# Fitting a helical minibinder to a stress-response A/B barrel protein

A binder facing a surface of loops, amides and scattered hydrophobic groups has a chemical problem: it must cover the greasy parts without stranding polar groups that would otherwise bond to water. This site on a stress-response A/B barrel domain-containing protein from leotiomyceta posed that problem to a 68-residue minibinder.

Target sequence, possibly one domain of the protein: MTIVHIVLFEFAADADAEAVNDICKRMLNLSNTCRHPENGQQYVFNGMGGKNNSPEGHDGGLTHAFISHFVSEADRKYYLEKDPVHLAFVESVKPLVKLLKVVDFEDGVF

Starting binder: SEVEEEKKAYIEIIRIFLAQMKAAPGKYDQKEVRRLQKKLDRMLGAGDPSLEQLRNLAIEVNNFKNSQ

Computed backbone of the complex, before any changes:
Amino acid sequence: MTIVHIVLFEFAADADAEAVNDICKRMLNLSNTCRHPENGQQYVFNGMGGKNNSPEGHDGGLTHAFISHFVSEADRKYYLEKDPVHLAFVESVKPLVKLLKVVDFEDGVF
Amino acid sequence: SEVEEEKKAYIEIIRIFLAQMKAAPGKYDQKEVRRLQKKLDRMLGAGDPSLEQLRNLAIEVNNFKNSQ
Repeated sequence: MTIVHIVLFEFAADADAEAVNDICKRMLNLSNTCRHPENGQQYVFNGMGGKNNSPEGHDGGLTHAFISHFVSEADRKYYLEKDPVHLAFVESVKPLVKLLKVVDFEDGVF
Repeated sequence: SEVEEEKKAYIEIIRIFLAQMKAAPGKYDQKEVRRLQKKLDRMLGAGDPSLEQLRNLAIEVNNFKNSQ
């Protein structure tokens, strides 16, 4: 089962717009730059994301959403705990972010 | 098995990519999307694809999607 990894940001209202745009592009590019420790191949799949345009008033102030996929728990664990490209990205995004929410699921598992 | 579950995960990811690209013809060359779809169909139709074959196709599809 594929693991769906959802990252929801509220970027600070006073964050530099060009810096936010750059972070968004780098977030999507993690699928190209994060490499598996065993074989050097890409392992973060189907990156997509964008600015929140929900009209319902239920977004809690969140400004952006991103989705990635992992083929295994082991790949997710490496990404979160060890991948130096991902860890460096996390450090670079922290100054711009007011709120972060993360939700992971496997399709159809309730 | 872990291998069979991982194979299913790669197939699932490839299908999601293809569906997304089919839904956005203004952004993705549909000739290439169809070529990639046919590659998956042939791989599955020929029998039991290896984990490596499925991973390589997932990477190929991922790279195409990201290059647009």

Nothing here was measured; all structures and outcomes were computed predictions. Each variant was built on the template, meaning the best design up to that point.

Initially, binder helix 1 lay against target Thr2, Phe45, Asn46, His69 and Val71. Helix 3 also met target Phe45 and made hydrogen bonds to target Ser31, Gln41 and Gln42.

## Around target Phe45 and Val71

With tyrosine in place of Ile13, the binder was expected to bind far less tightly. From helix 1, the isoleucine had nestled against target Thr2, Phe45 and His69. The variant could not be placed reliably, so crowding by the larger ring was only an inference.

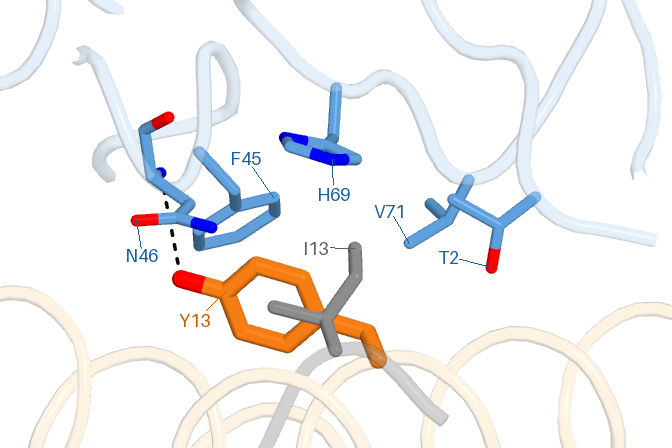
Tyrosine (orange) in place of binder Ile13 (gray), with target Thr2, Phe45, Asn46, His69 and Val71 in blue. Only one of the repeated predictions is pictured each time, with dashes for its possible hydrogen bonds; some don't hold up in repeat predictions, and the text doesn't count them.

With aspartates in place of Ile59 and Asn62, binding was presumably much reduced. Both helix 3 residues had touched target Phe45, and the isoleucine also met target Gln41 and Gln42. No dependable arrangement of the complex emerged. Burying carboxylates against an aromatic ring was probably costly, though neither swap could be blamed individually.

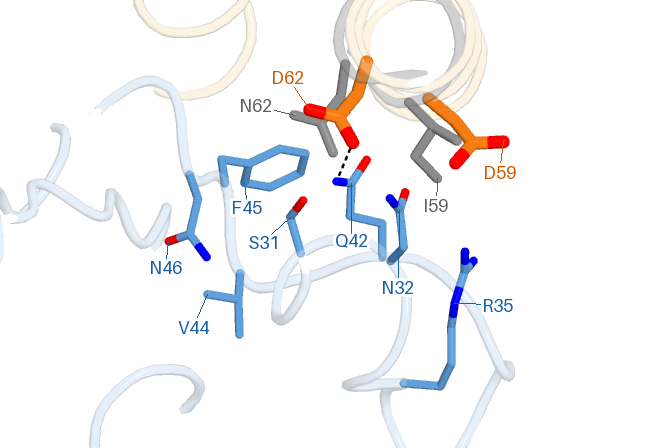
Aspartates in place of binder Ile59 and Asn62, near target Gln42, Val44, Phe45 and Asn46.

Next to the template, the variant with tryptophan in place of Phe17 was predicted to bind far worse. This helix 1 phenylalanine had rested on target Phe45 and Asn46. The binder's position became uncertain, perhaps because the double ring needed too much room.

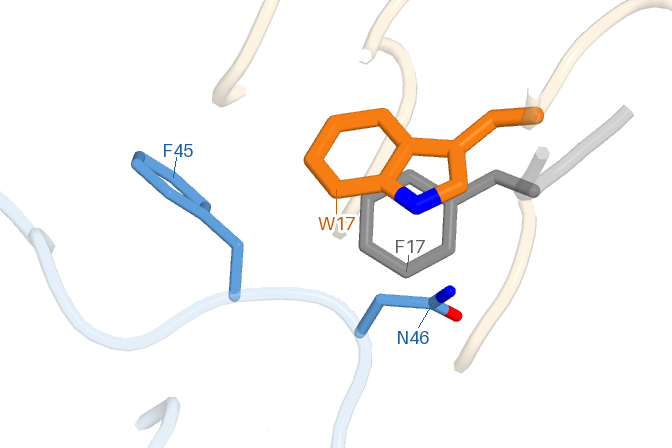
Tryptophan in place of binder Phe17, beside target Phe45 and Asn46.

The variant with tryptophan in place of Tyr10 underperformed the template in modelled binding. Either ring reached from helix 1 to target Phe45 and Val71. Binder Asn62 gained hydrogen bonds to target Gln42 and the Ser31 backbone, but binder Glu6 left target Val71 and binder Asn56 lost its bond to target Gln41. The larger ring may have shifted how both helices sat.

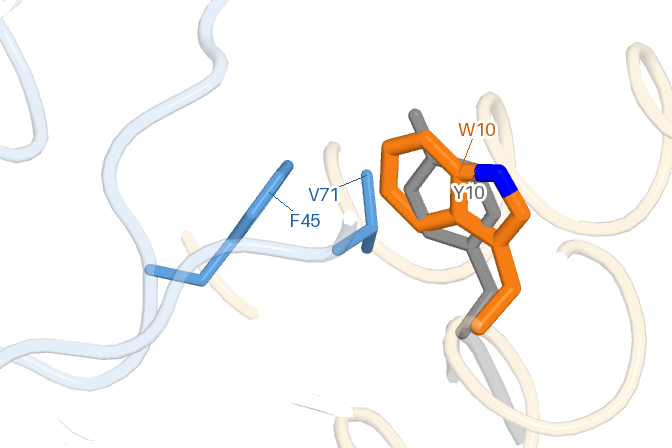
Tryptophan in place of binder Tyr10, beside target Phe45 and Val71.

With tyrosine in place of Ala9, the binder was expected to bind much more weakly. The alanine had touched target Val71 while its backbone hydrogen-bonded to target Thr2. The variant had no trustworthy placement, and such a close approach by helix 1 probably left no space for a ring.

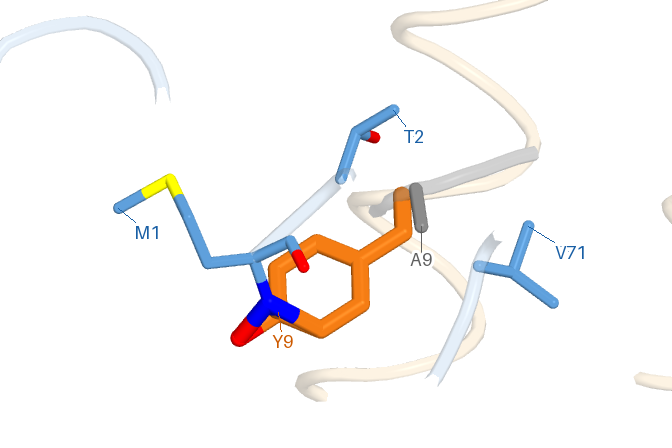
Tyrosine in place of binder Ala9, with target Met1, Thr2 and Val71.

## The target's Gln41 and Gln42 loop

With leucine in place of Ile59, binding was presumably reduced. Leucine kept contact with target Gln42 and Phe45 but not Gln41, which also lost its hydrogen bond from binder Asn56. Since leucine and isoleucine differ only in where they branch, shape appeared to matter beyond hydrophobicity.

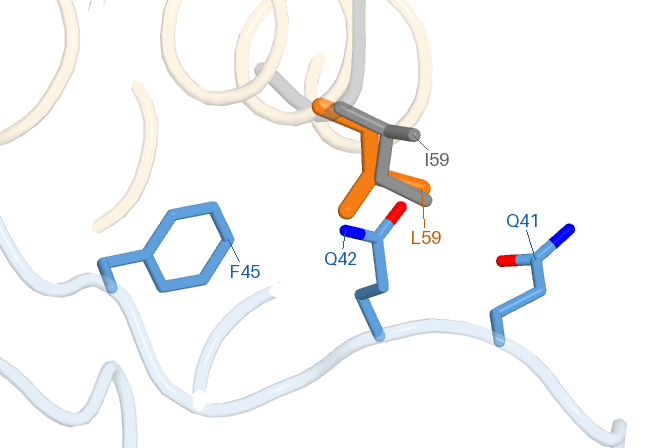
Leucine in place of binder Ile59, with target Gln41, Gln42 and Phe45.

Compared with the template, the variant with methionine in place of Ile59 was predicted to bind worse. Methionine reached target Gln41 and Gln42 but missed Phe45, and binder Asn56 again lost its bond. Of the side chains tried here, only isoleucine was seen to span all three target residues.

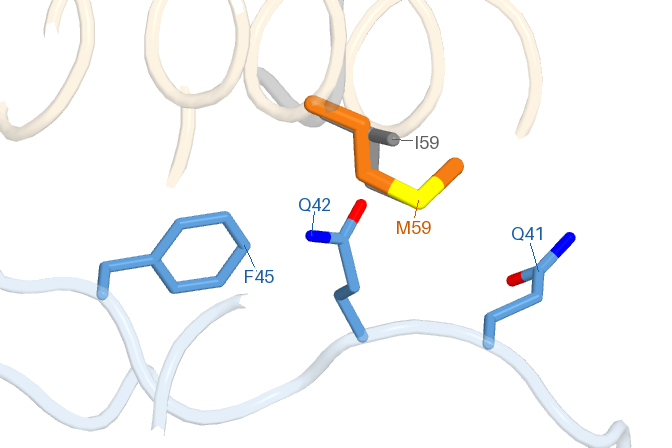
Methionine in place of binder Ile59, with target Gln41, Gln42 and Phe45.

## The target's N-terminus and loop backbone, and the binder's periphery

The variant with lysine in place of Glu5 roughly paralleled the template in computed binding. Both side chains, early in helix 1, merely grazed target Met1, which may explain why reversing the charge mattered little. Binder Glu6 lost contact with target Val71, and the starting design remained the template.

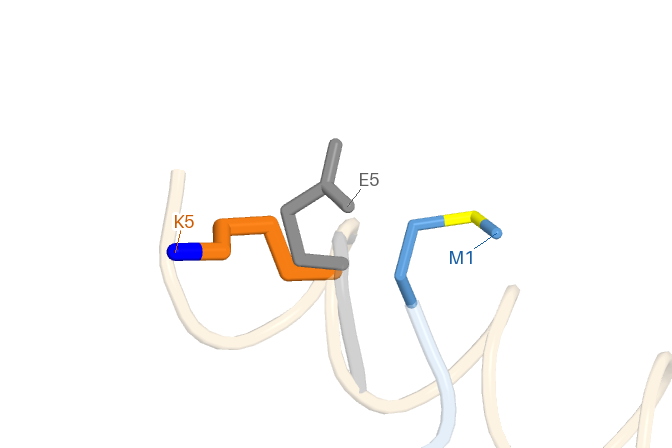
Lysine in place of binder Glu5, near target Met1.

With glutamine in place of Asn62, the binder was expected to bind far more tightly. Asparagine had simply leaned on target Phe45. Glutamine kept that contact and added hydrogen bonds to target Gln42 and the backbone of Val44 and Asn46. One extra methylene apparently brought the amide within reach of the loop, whose backbone groups, unlike those within a helix, are often available to a partner. This variant became the template.

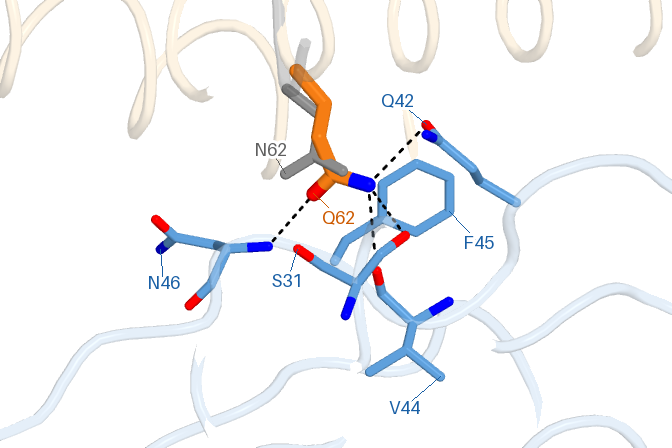
Glutamine in place of binder Asn62, with target Ser31, Gln42, Val44, Phe45 and Asn46.

With arginine in place of binder Lys31 and lysine in place of Leu51, binding was presumably enhanced. These positions, in helices 2 and 3 respectively, had no persistent target contact before or after. Elsewhere, binder Glu6 settled against target Ser72, and binder Arg55 against target Gln41. The contacts did not reveal how the swaps helped or which mattered, and both were carried forward.

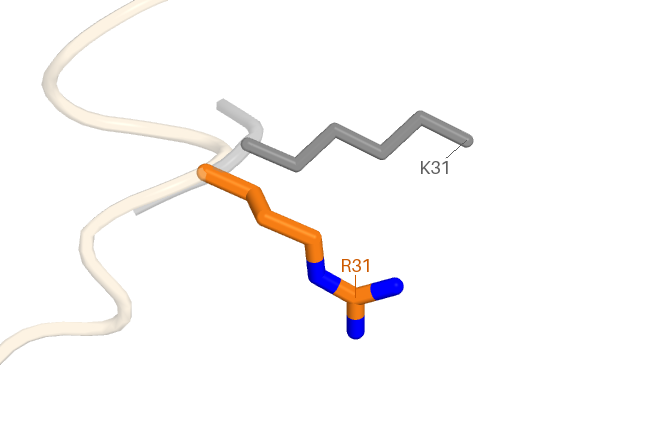
Arginine in place of binder Lys31, with no target residue near enough to draw.

## From target Phe45 to Met48, and the flanking contacts

Next to this template, the variant with threonine in place of Ile13 was predicted to bind far worse. Threonine retained target Phe45 but lost Thr2 and His69. Binder Gln20 traded contact with target Met48 for a hydrogen bond to Asn46, while binder Phe17 and Gln62 drew away from target Gly47 and Ser31, respectively. The smaller, more polar side chain probably underfilled the space.

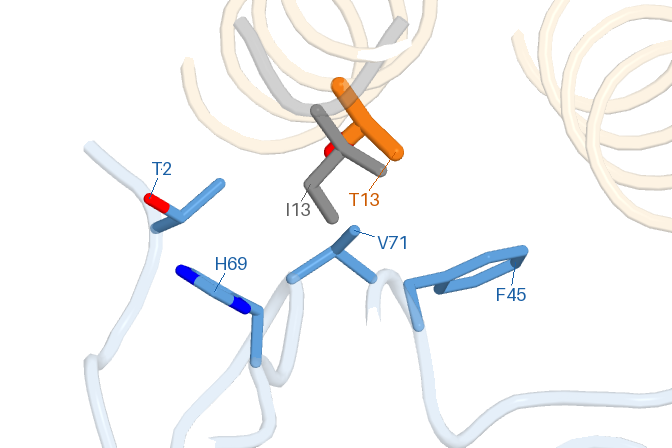
Threonine in place of binder Ile13, with target Thr2, Phe45, His69 and Val71.

The variant with tyrosine in place of Phe17 fell short of the template in modelled binding. Tyrosine kept target Phe45 and Asn46 and hydrogen-bonded to the latter's backbone, but lost Gly47. Binder Gln20 again exchanged target Met48 for Asn46, and binder Glu5 lost a bond that this template made to the target's Met1 backbone. The new hydrogen bonds seemingly did not repay the cost of accommodating the hydroxyl.

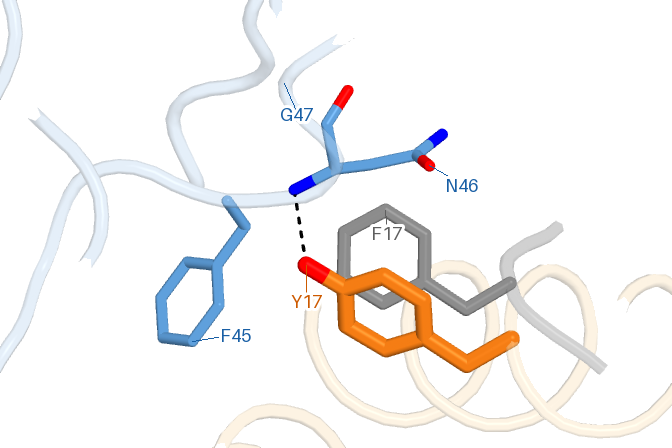
Tyrosine in place of binder Phe17, with target Phe45, Asn46 and Gly47.

With isoleucine in place of Asn63 and glutamate in place of Lys65, the binder was expected to bind far less tightly. On helix 3, the asparagine had hydrogen-bonded to target Gln42, and the lysine to the target's Gly47 backbone. Isoleucine only brushed that glutamine, and glutamate found no lasting partner. Neither new side chain could donate a hydrogen bond, a plausible cause, although their effects were not separated.

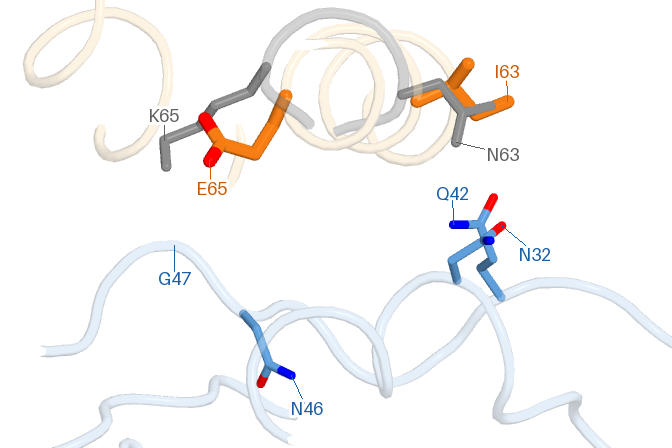
Isoleucine and glutamate in place of binder Asn63 and Lys65, with target Asn32, Gln42, Asn46 and Gly47.

With proline in place of Glu5 and methionine in place of Gln20, binding was presumably greatly reduced. Position 5 still bonded to the target's Met1 backbone, now through its own backbone, while position 20 kept target Met48 but lost Gly47. Binder Arg55 and Gln62 also lost packing against target Gln41 and Ser31, respectively. Proline may have disturbed helix 1, or the missing amide may have mattered.

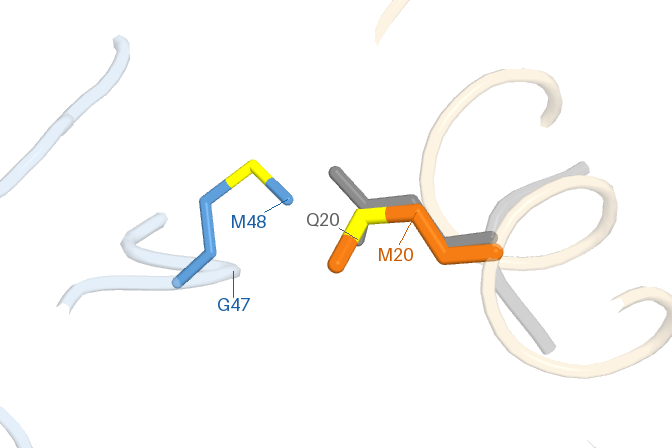
Methionine in place of binder Gln20, beside target Gly47 and Met48.

Against the template, the variant with methionine in place of Phe17 was predicted to bind better. Methionine touched only target Asn46, giving up Phe45 and Gly47. However, that asparagine gained packing from binder Ile13 and hydrogen bonds from binder Gln20 and Lys65, while some contacts with target Met1, Thr2 and Met48 lapsed. A slimmer, flexible side chain may have let its neighbors close in, consistent with the poorer results for tyrosine and tryptophan. The swap joined the template.

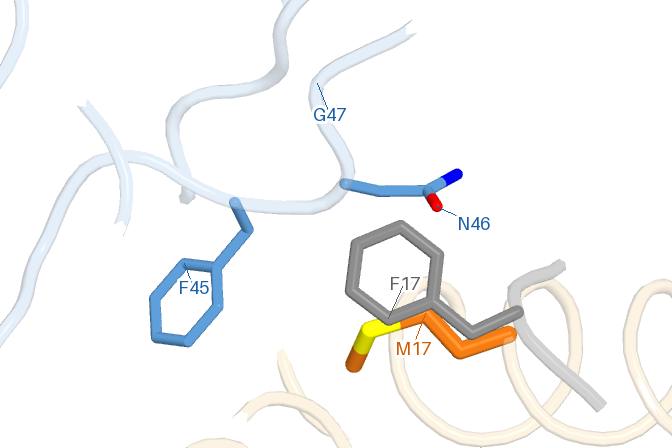
Methionine in place of binder Phe17, with target Phe45, Asn46 and Gly47.

The variant with asparagine in place of Ile13 greatly underperformed the new template in computed binding. Asparagine hydrogen-bonded to target Thr2 but surrendered the packing on target Phe45, Asn46 and His69. New contacts from binder Glu5 and Asn66 did not compensate. Together with tyrosine and threonine, this suggested a need for a medium-sized hydrophobic side chain.

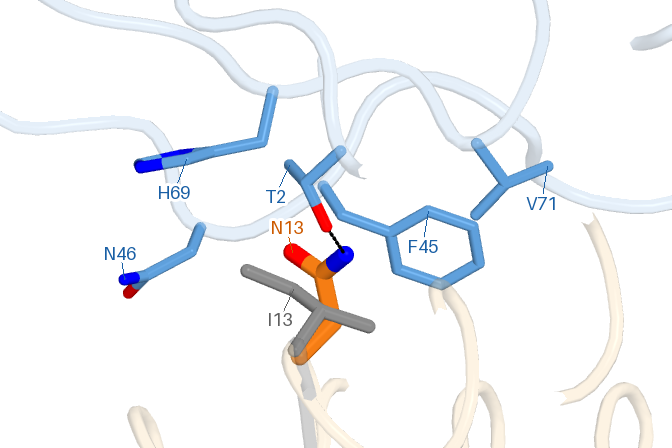
Asparagine in place of binder Ile13, with target Thr2, Phe45, Asn46, His69 and Val71.

With isoleucine in place of Lys65, the binder was expected to bind much less tightly. The lysine's hydrogen bond to target Asn46 gave way to a glancing touch, and among other rearrangements, binder Ile13 shifted from target Asn46 to Thr2. Isoleucine has neither lysine's reach nor its amino group, and one or both were probably needed here.

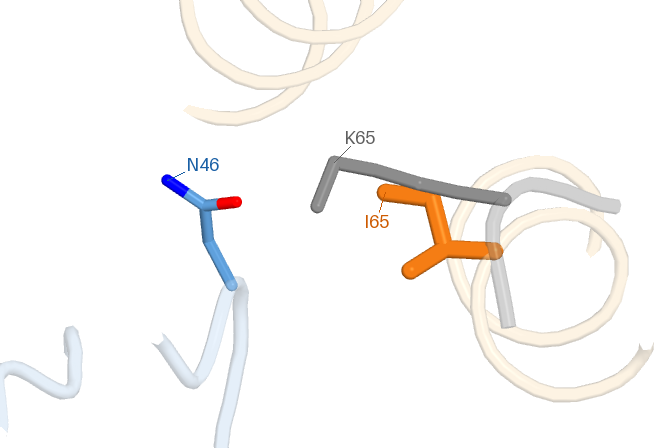
Isoleucine in place of binder Lys65, near target Asn46.

## Beside target Thr2 and Val71

With isoleucine in place of Ala9, binding was presumably sharply reduced. Both residues touched target Met1, Thr2 and Val71, but their neighbors changed partners. Binder Glu6 moved from target Ser72 to Val71, binder Glu12 lost packing on target Thr2, and binder Ile13 exchanged target Asn46 for Thr2. As with tyrosine here, extra bulk may have displaced helix 1.

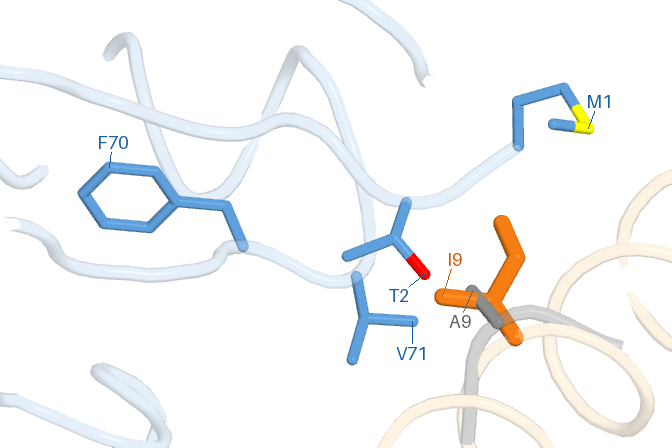
Isoleucine in place of binder Ala9, with target Met1, Thr2, Phe70 and Val71.

## The whole interface

The best design carried methionine in place of Phe17, arginine in place of Lys31, lysine in place of Leu51 and glutamine in place of Asn62. It was predicted to bind far better than the start, with a confidently modelled interface.

Its sequence: SEVEEEKKAYIEIIRIMLAQMKAAPGKYDQREVRRLQKKLDRMLGAGDPSKEQLRNLAIEVQNFKNSQ

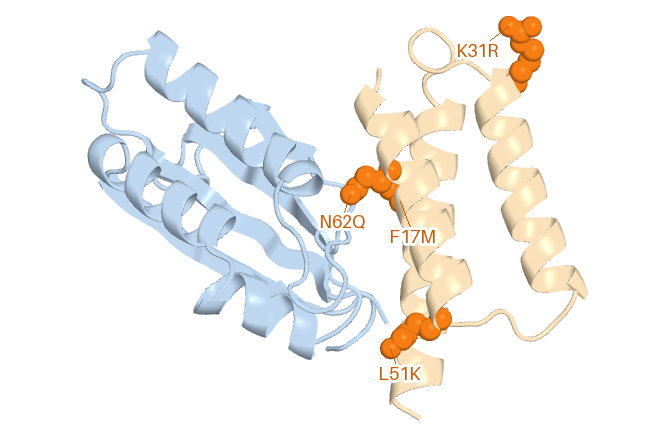
The final complex, with the target pale blue, the binder pale orange and the side chains changed from the start as orange spheres.

The predictions favored a closely fitted hydrophobic center, with binder Tyr10, Ile13, Ala58 and Ile59 around target Phe45. They preferred isoleucine at binder positions 13 and 59, a small residue at 9, tyrosine over tryptophan at 10, and flexible methionine over aromatic rings at 17.

Around that center, they favored long polar side chains: binder Gln62 to reach target Gln42 and the loop backbone, and binder Lys65 to reach target Asn46. Binder Glu12, Gln20, Arg55, Asn56, Asn63 and Asn66 supplied further hydrogen bonds, though none was tested alone. The predictions argued against adding bulk at binder positions 9, 10 and 17, removing the donor at 65, or trading central packing for a polar contact.